The target, a bacterial DUF86 domain-containing protein: MSPSNVEITKHIFDEIEFILKQTSGIDFLTFSKDGVLQRAVIRSFEIIGEASKKLSVEFKSKYQAIPWKEMAGFRDVLIHDYFGVDIEIVWDIAENQIPKIEPQIKQLIDAEEGRSGQQERINY

The starting design, a 63-residue minibinder: DEPIEGETPEERRRREIRQNIRYLELSLSAYGKFRATSPNPEIYEKHIAKREAALRRLKEALQ

This is the structural model for those sequences.
């Protein structure tokens, strides 16, 4: 059975949390010298973008404040590598976009799970 | 990029150019959006400029 939109979004959230954790407390100079960290963060962005493509159009239109197209497009940039990976762009997105996107994803998950809980009957 | 049966070398060249145009357009769209909300918009300028130049060259190659 294919995962639901909410399950896919939770996977996106996990990758966002990883990026935030791994870039916390360091600067660009440190990031630029750490090839293992760069590869890990780039991989998380690739996963986020691919997962965004799997979400239904209807679901994405419901949460238009989240930049779904840009996340998918960035994955395509990272994979197709016409000019190679732009590490300063990767860093800027990790430091300045991901913290803005994270609470929007969290709110989406809470709203969808609250809606599902309202549909379930819970006997106490 | 899977080869297409019966495709001539020129048809393959043009298909690859169109594919690269699509990739450049996607990156320009993504970078434009992220630049618009970045506190450091200047870091995007050279990356956008080189992609725009490549896009012009590829579009001219299709004419």
């Amino acid at each position: 059975m294919s995962p639901s939109n909410v399950e896919i979004t939770k996977h996106i959230f996990d990758e966002i949390e990883f990026i935030l954790k791994q870039t916390s407390g360091i600067d660009f100079l440190t990031f630029s010298k750490d090839g293992v960290l760069q590869r890990a963060v780039i991989r998380s962005f690739e996963i986020i973008g691919e997962a965004s493509k799997k979400l239904s159009v209807e679901f994405k239109s419901k949460y238009q404040a989240i930049p779904w197209k840009e996340m998918a497009g960035f994955r395509d940039v990272l994979i197709h590598d016409y000019f190679g990976v732009d590490i300063e762009i990767v860093w800027d997105i990790a430091e300045n976009q991901i913290p803005k996107i994270e609470p929007q994803i969290k709110q989406l998950i809470d709203a969808e799970e609250g809606r599902s809980g309202q549909q379930e009957r819970i006997n106490y | 990029d899977e080869p297409i049966e019966g495709e001539t070398p020129e048809e393959r060249r043009r298909r690859e150019i169109r594919q690269n145009i699509r990739y450049l357009e996607l990156s320009l769209s993504a970078y434009g959006k992220f630049r618009a909300t970045s506190p450091n918009p200047e870091i995007y300028e050279k990356h956008i400029a080189k992609r725009e130049a490549a896009l012009r060259r590829l579009k001219e190659a299709l004419q």

The site is largely helical. It mixes nonpolar target residues (F74, V77, I89, I93) with acidic ones (E70, E88, D92), beside a loop carrying H80, Y82, F83 and D86. The binder covers it with two helices and their connecting loop.

Each candidate makes substitutions in the binder and is compared with the working design, the best so far. Every structure here, and every gain, loss or tie, is computed rather than measured.

## Candidate 1: N40S

Q: What does N40S do in the binder's loop?

A: It ranks about the same. N40 hydrogen-bonds to target D92, which the shorter serine hardly reaches, so that bond seems dispensable. The starting design remains the working design.

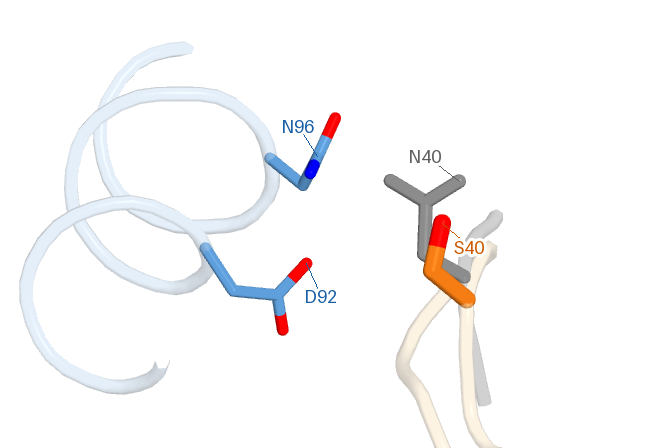
N40S, with the old side chain in gray, the new one in orange, and target D92 and N96 in blue. Each close-up shows one of several predicted models, with close polar atoms joined by dashes; only those that persist from model to model count as bonds in the text.

## Candidate 2: Y44R and A54G

Q: How do Y44R and A54G fare in helix 2?

A: They rank far lower and are dropped. Y44 lies against target I89 and hydrogen-bonds to D92, while binder A54 meets target Y82 and F83. The altered binder cannot be placed reliably. Losing an aromatic ring or loosening the helix with glycine could each be responsible.

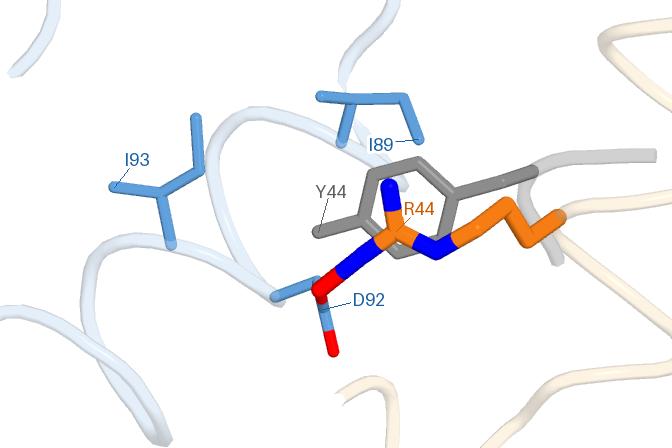
Y44R with target I89, D92 and I93.

## Candidate 3: N40Y and K50L

Q: What follows from N40Y in the loop with K50L in helix 2?

A: The ranking hardly moves, and neither is kept. Y40 gives up the hydrogen bond to target D92. L50 still rests on target F83 but cannot form lysine's salt bridge to D86. Neither polar link appears essential here.

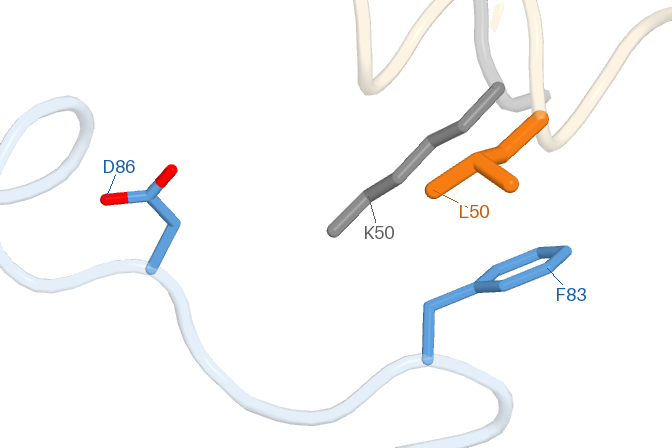
K50L with target F83 and D86.

## Candidate 4: S38T

Q: How does the loop respond to S38T?

A: The calculation favors it, and T38 enters the working design. Both serine and threonine hydrogen-bond to target D92, so the contacts do not explain the gain. Threonine's branched side chain may steady the loop.

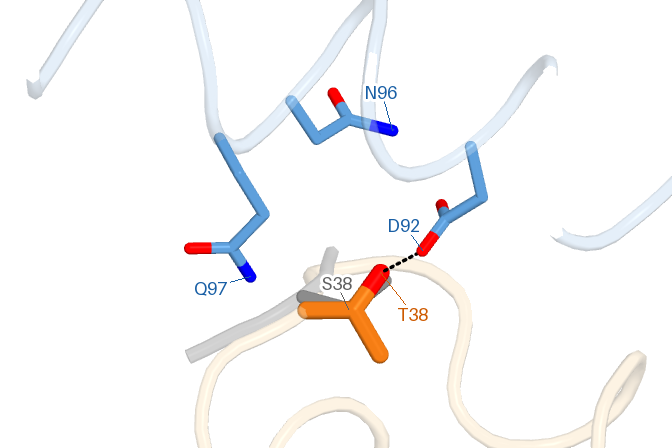
S38T with target D92, N96 and Q97.

## Candidate 5: K50H

Q: Where does K50H, in helix 2, rank?

A: About level with the working design, which keeps K50. Histidine holds the contact with target F83 and loses the salt bridge to D86, as leucine does. A positive charge seems optional at this position.

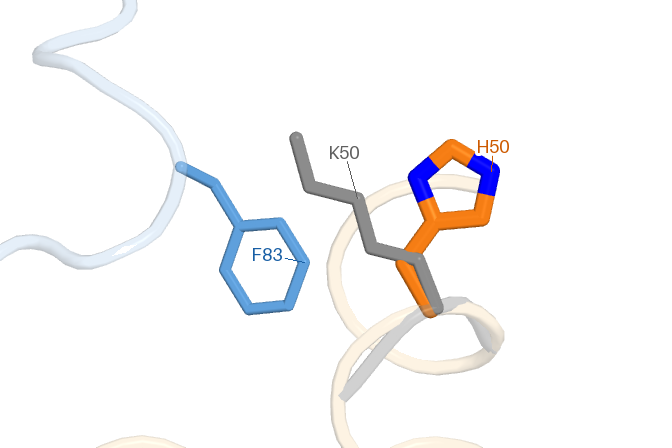
K50H with target F83, the old binder overlaid on the new pose.

## Candidate 6: N20V

Q: What is the effect of N20V in helix 1?

A: It ranks lower, so N20 stays. Either side chain touches target Y82, but the surroundings shift: binder Y23 gains contact with that ring, L24 loses it, and K50 and R51 lose salt bridges to target D86 and D81, respectively. Valine may alter how the helices sit.

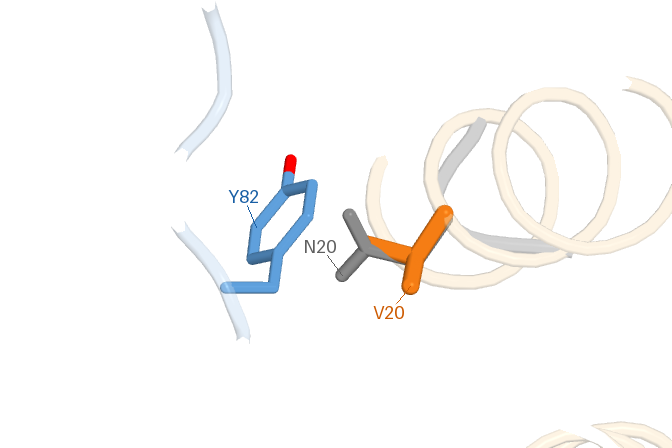
N20V with target Y82, the old binder overlaid on the new pose.

## Candidate 7: Y31D and P39E

Q: What happens with Y31D in helix 1 and P39E in the loop?

A: The pair is strongly disfavored and discarded. Y31 sits against target V77 and I89 and hydrogen-bonds to D86, while binder P39 touches target N96. No trustworthy arrangement emerges after the change. Lost packing and added negative charge near an acidic surface are both plausible causes.

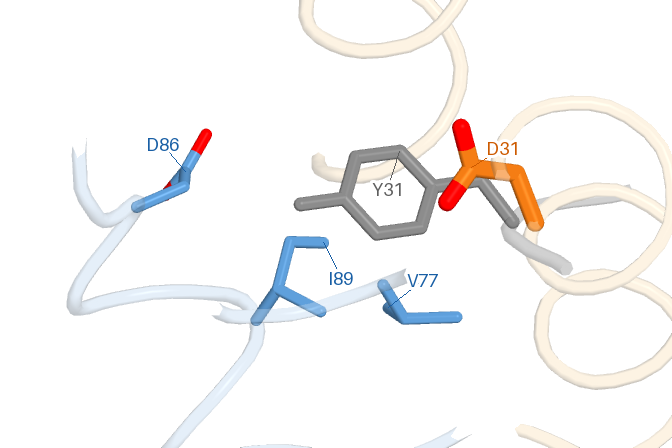
Y31D with target V77, D86 and I89.

## Candidate 8: N40Y

Q: How does N40Y fare alone, now that the loop carries T38?

A: It ranks lower and is set aside. Tyrosine only grazes target D92 and N96, losing the hydrogen bond to D92, and binder K50 loses its salt bridge to target D86. Candidate 3 tolerates both losses, so they do not explain this drop. The bulky ring may suit the T38 loop less well.

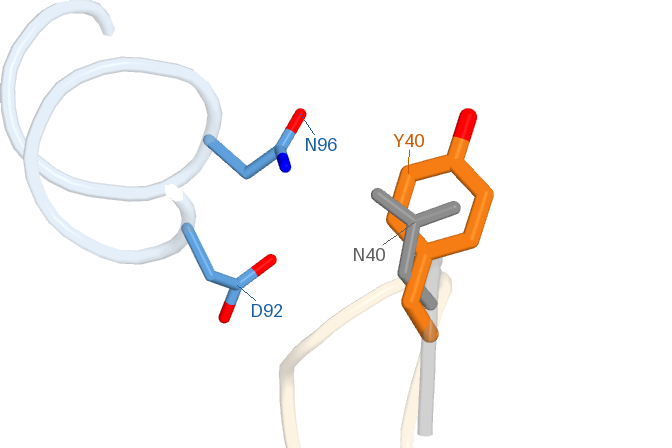
N40Y with target D92 and N96.

## Candidate 9: K33F and T37R

Q: What do K33F and T37R do near the end of helix 1?

A: Together they rank higher, and both are carried forward. K33 touches target E70, whereas F33 also reaches target P67, whose ring is a natural partner for an aromatic face. R37 hydrogen-bonds to target Q97 and K100, as T37 does, but both bonds now involve backbone. The gain cannot be assigned to either substitution alone.

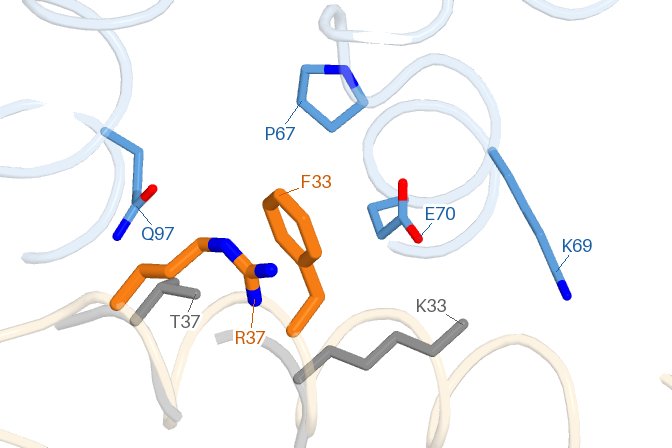
T37R and K33F with target P67, K69, E70 and Q97.

## Candidate 10: F34Y and I43P

Q: How does the calculation treat F34Y in helix 1 with I43P in helix 2?

A: It disfavors them, and neither is adopted. Y34 keeps target E70, I93 and Q97 but loses F74. P43 loses target D92, as does binder N40's hydrogen bond. The added hydroxyl may fit poorly among nonpolar neighbors, or proline may distort the start of helix 2.

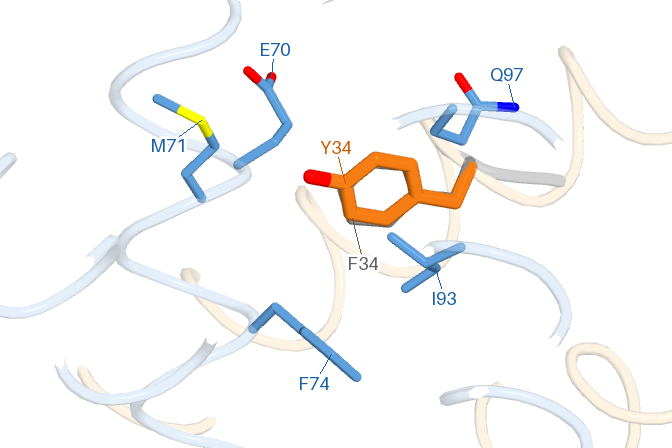
F34Y with target E70, M71, F74, I93 and Q97.

## Candidate 11: F33I and A54V

Q: Where do F33I in helix 1 and A54V in helix 2 rank?

A: Far lower, leaving the working design unchanged. I33 keeps target E70 but misses P67, and binder R37 loses its backbone hydrogen bond to target Q97. V54 makes fuller contact with target Y82 and F83 than alanine does. The losses point toward position 33, though valine's weaker helix preference could also matter.

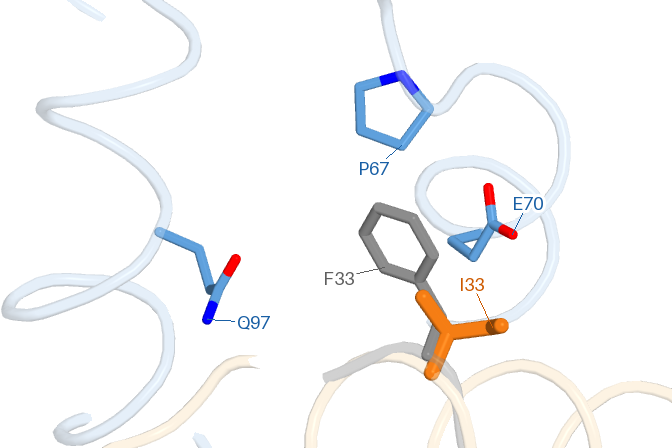
F33I with target P67, E70 and Q97.

## Candidate 12: Y23N and I43V

Q: What comes of Y23N in helix 1 with I43V in helix 2?

A: This candidate ranks lower and is not kept. Y23 lies against target D76 and H80, while the smaller asparagine just brushes H80. V43 retains target E88 but loses I89 and D92. Both substitutions shed packing, so either could contribute.

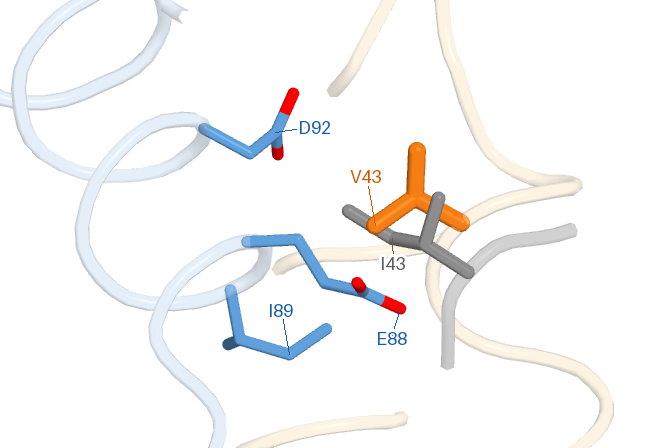
I43V with target E88, I89 and D92.

## Candidate 13: L24F and A30P

Q: How does helix 1 respond to L24F and A30P?

A: The calculation strongly disfavors them, and both are dropped. F24 meets target F83 as leucine does, and P30 adds target F74 to alanine's E70 and G73. These contacts do not account for the fall. Proline within a helix breaks backbone hydrogen bonding and is the likelier culprit, though it is not tested alone.

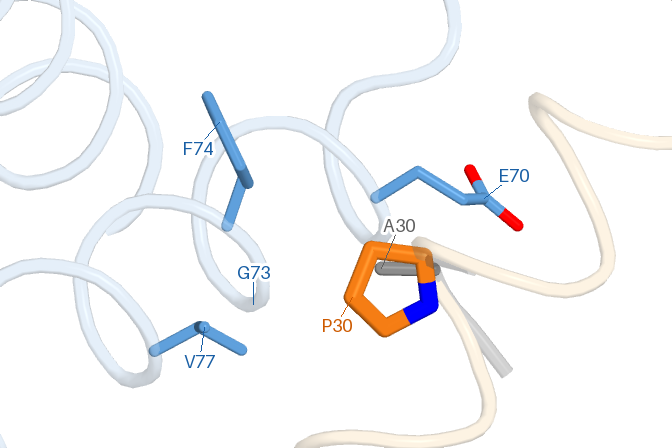
A30P with target E70, G73, F74 and V77.

## Candidate 14: A30V and I43V

Q: What happens when A30V in helix 1 accompanies I43V in helix 2?

A: The pair ranks higher and joins the working design. V30 keeps target G73 and trades E70 for F74. Glycine has no side chain, plausibly leaving room for valine to reach the neighboring ring. V43 again gives up target I89 and D92, which hints that the gain comes from position 30.

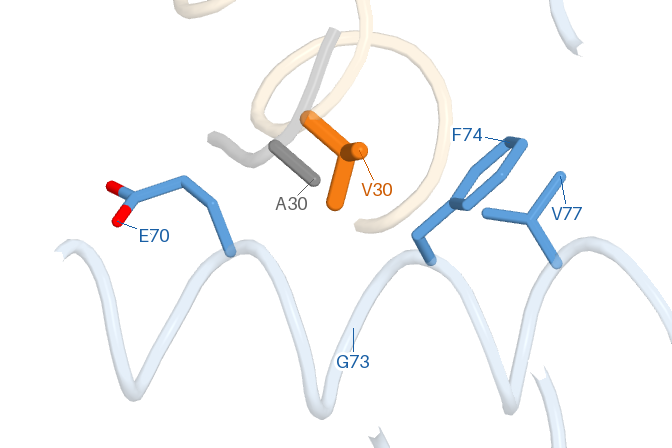
A30V with target E70, G73, F74 and V77.

## Candidate 15: Y31F

Q: What does removing a hydroxyl from helix 1 through Y31F do?

A: The result is roughly a tie, and Y31 stays. Phenylalanine loses the hydrogen bond and contact with target D86 but still lies on V77 and I89. The ring appears to matter more than its hydroxyl, although new links from binder S27 and R51 to target D81 may compensate.

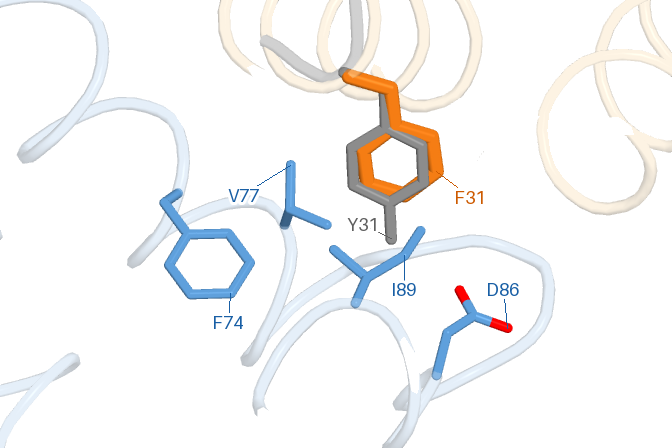
Y31F with target F74, V77, D86 and I89.

## Candidate 16: V30A

Q: How does V30A, restoring alanine in helix 1, compare?

A: It ranks far lower, so V30 is retained. Alanine returns to target E70 and G73 and loses F74. Because binder V43 is unchanged, this comparison isolates position 30 and supports valine there as the source of candidate 14's gain.

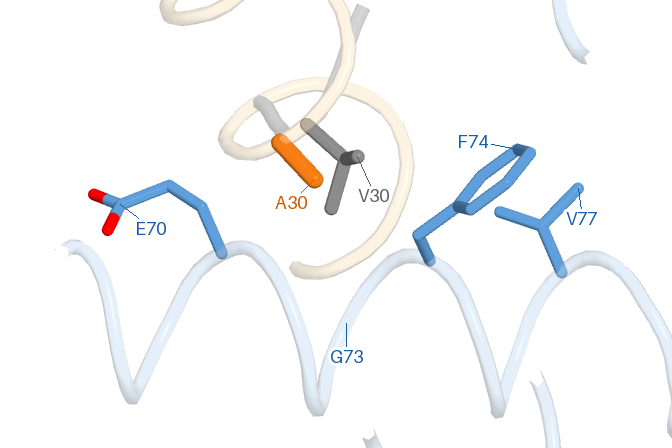
V30A with target E70, G73, F74 and V77.

## Candidate 17: F34V and A54L

Q: What is the effect of F34V in helix 1 with A54L in helix 2?

A: The calculation shows no clear preference, and neither is adopted. V34 loses target E70 but keeps I93 and Q97. L54 adds target F83 to alanine's contact with Y82. Each may be tolerated, or a loss at one position may offset a gain at the other.

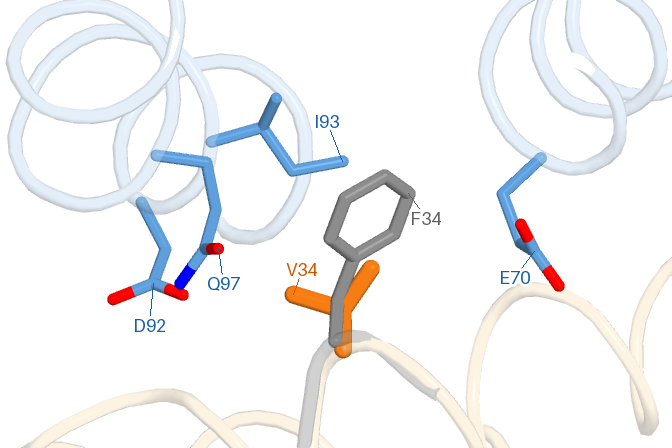
F34V with target E70, D92, I93 and Q97.

## The final design

Candidate 14 is the overall best. It carries A30V, K33F, T37R, S38T and I43V, ranks far higher than the start, and has a confidently predicted interface.

Its sequence: DEPIEGETPEERRRREIRQNIRYLELSLSVYGFFRARTPNPEVYEKHIAKREAALRRLKEALQ

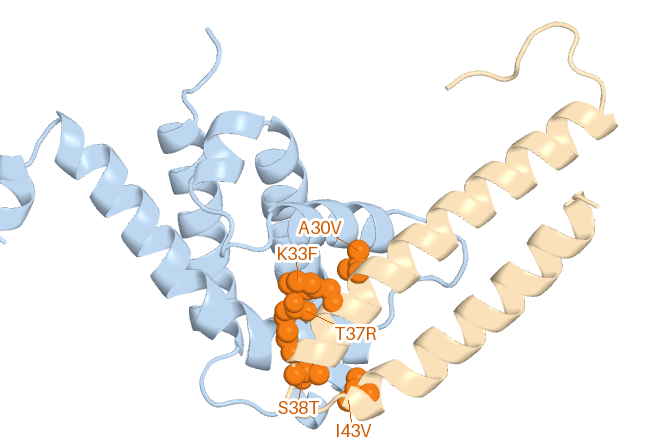
The final complex, with the target pale blue, the binder pale orange, and side chains that differ from the start as orange spheres.

## What this target wants from a binder

The predictions favor an intact helix 1 with a nonpolar face. The clearest preference is for valine over alanine at binder position 30, against target G73 and F74. Position 31 accepts tyrosine or phenylalanine over target V77 and I89. Binder F33 and R37 are favored as a pair, reaching target P67 and Q97, respectively. Binder Y23 on target H80 and F34 on target I93 extend this face, though their roles are tested only in pairs.

In the binder's loop, the predictions favor threonine at 38, hydrogen-bonded to target D92. On helix 2, the modelled interface keeps Y44 on target I89 and D92, and H47 and R51 on target D86. The polar links from binder positions 40 and 50 appear optional.

Single substitutions to avoid, by these predictions, are V30A, N20V and, alongside T38, N40Y. Paired results also argue, less directly, against proline in either helix, charged replacements for binder Y31 or Y44, and smaller side chains in place of the rings at 23 and 33.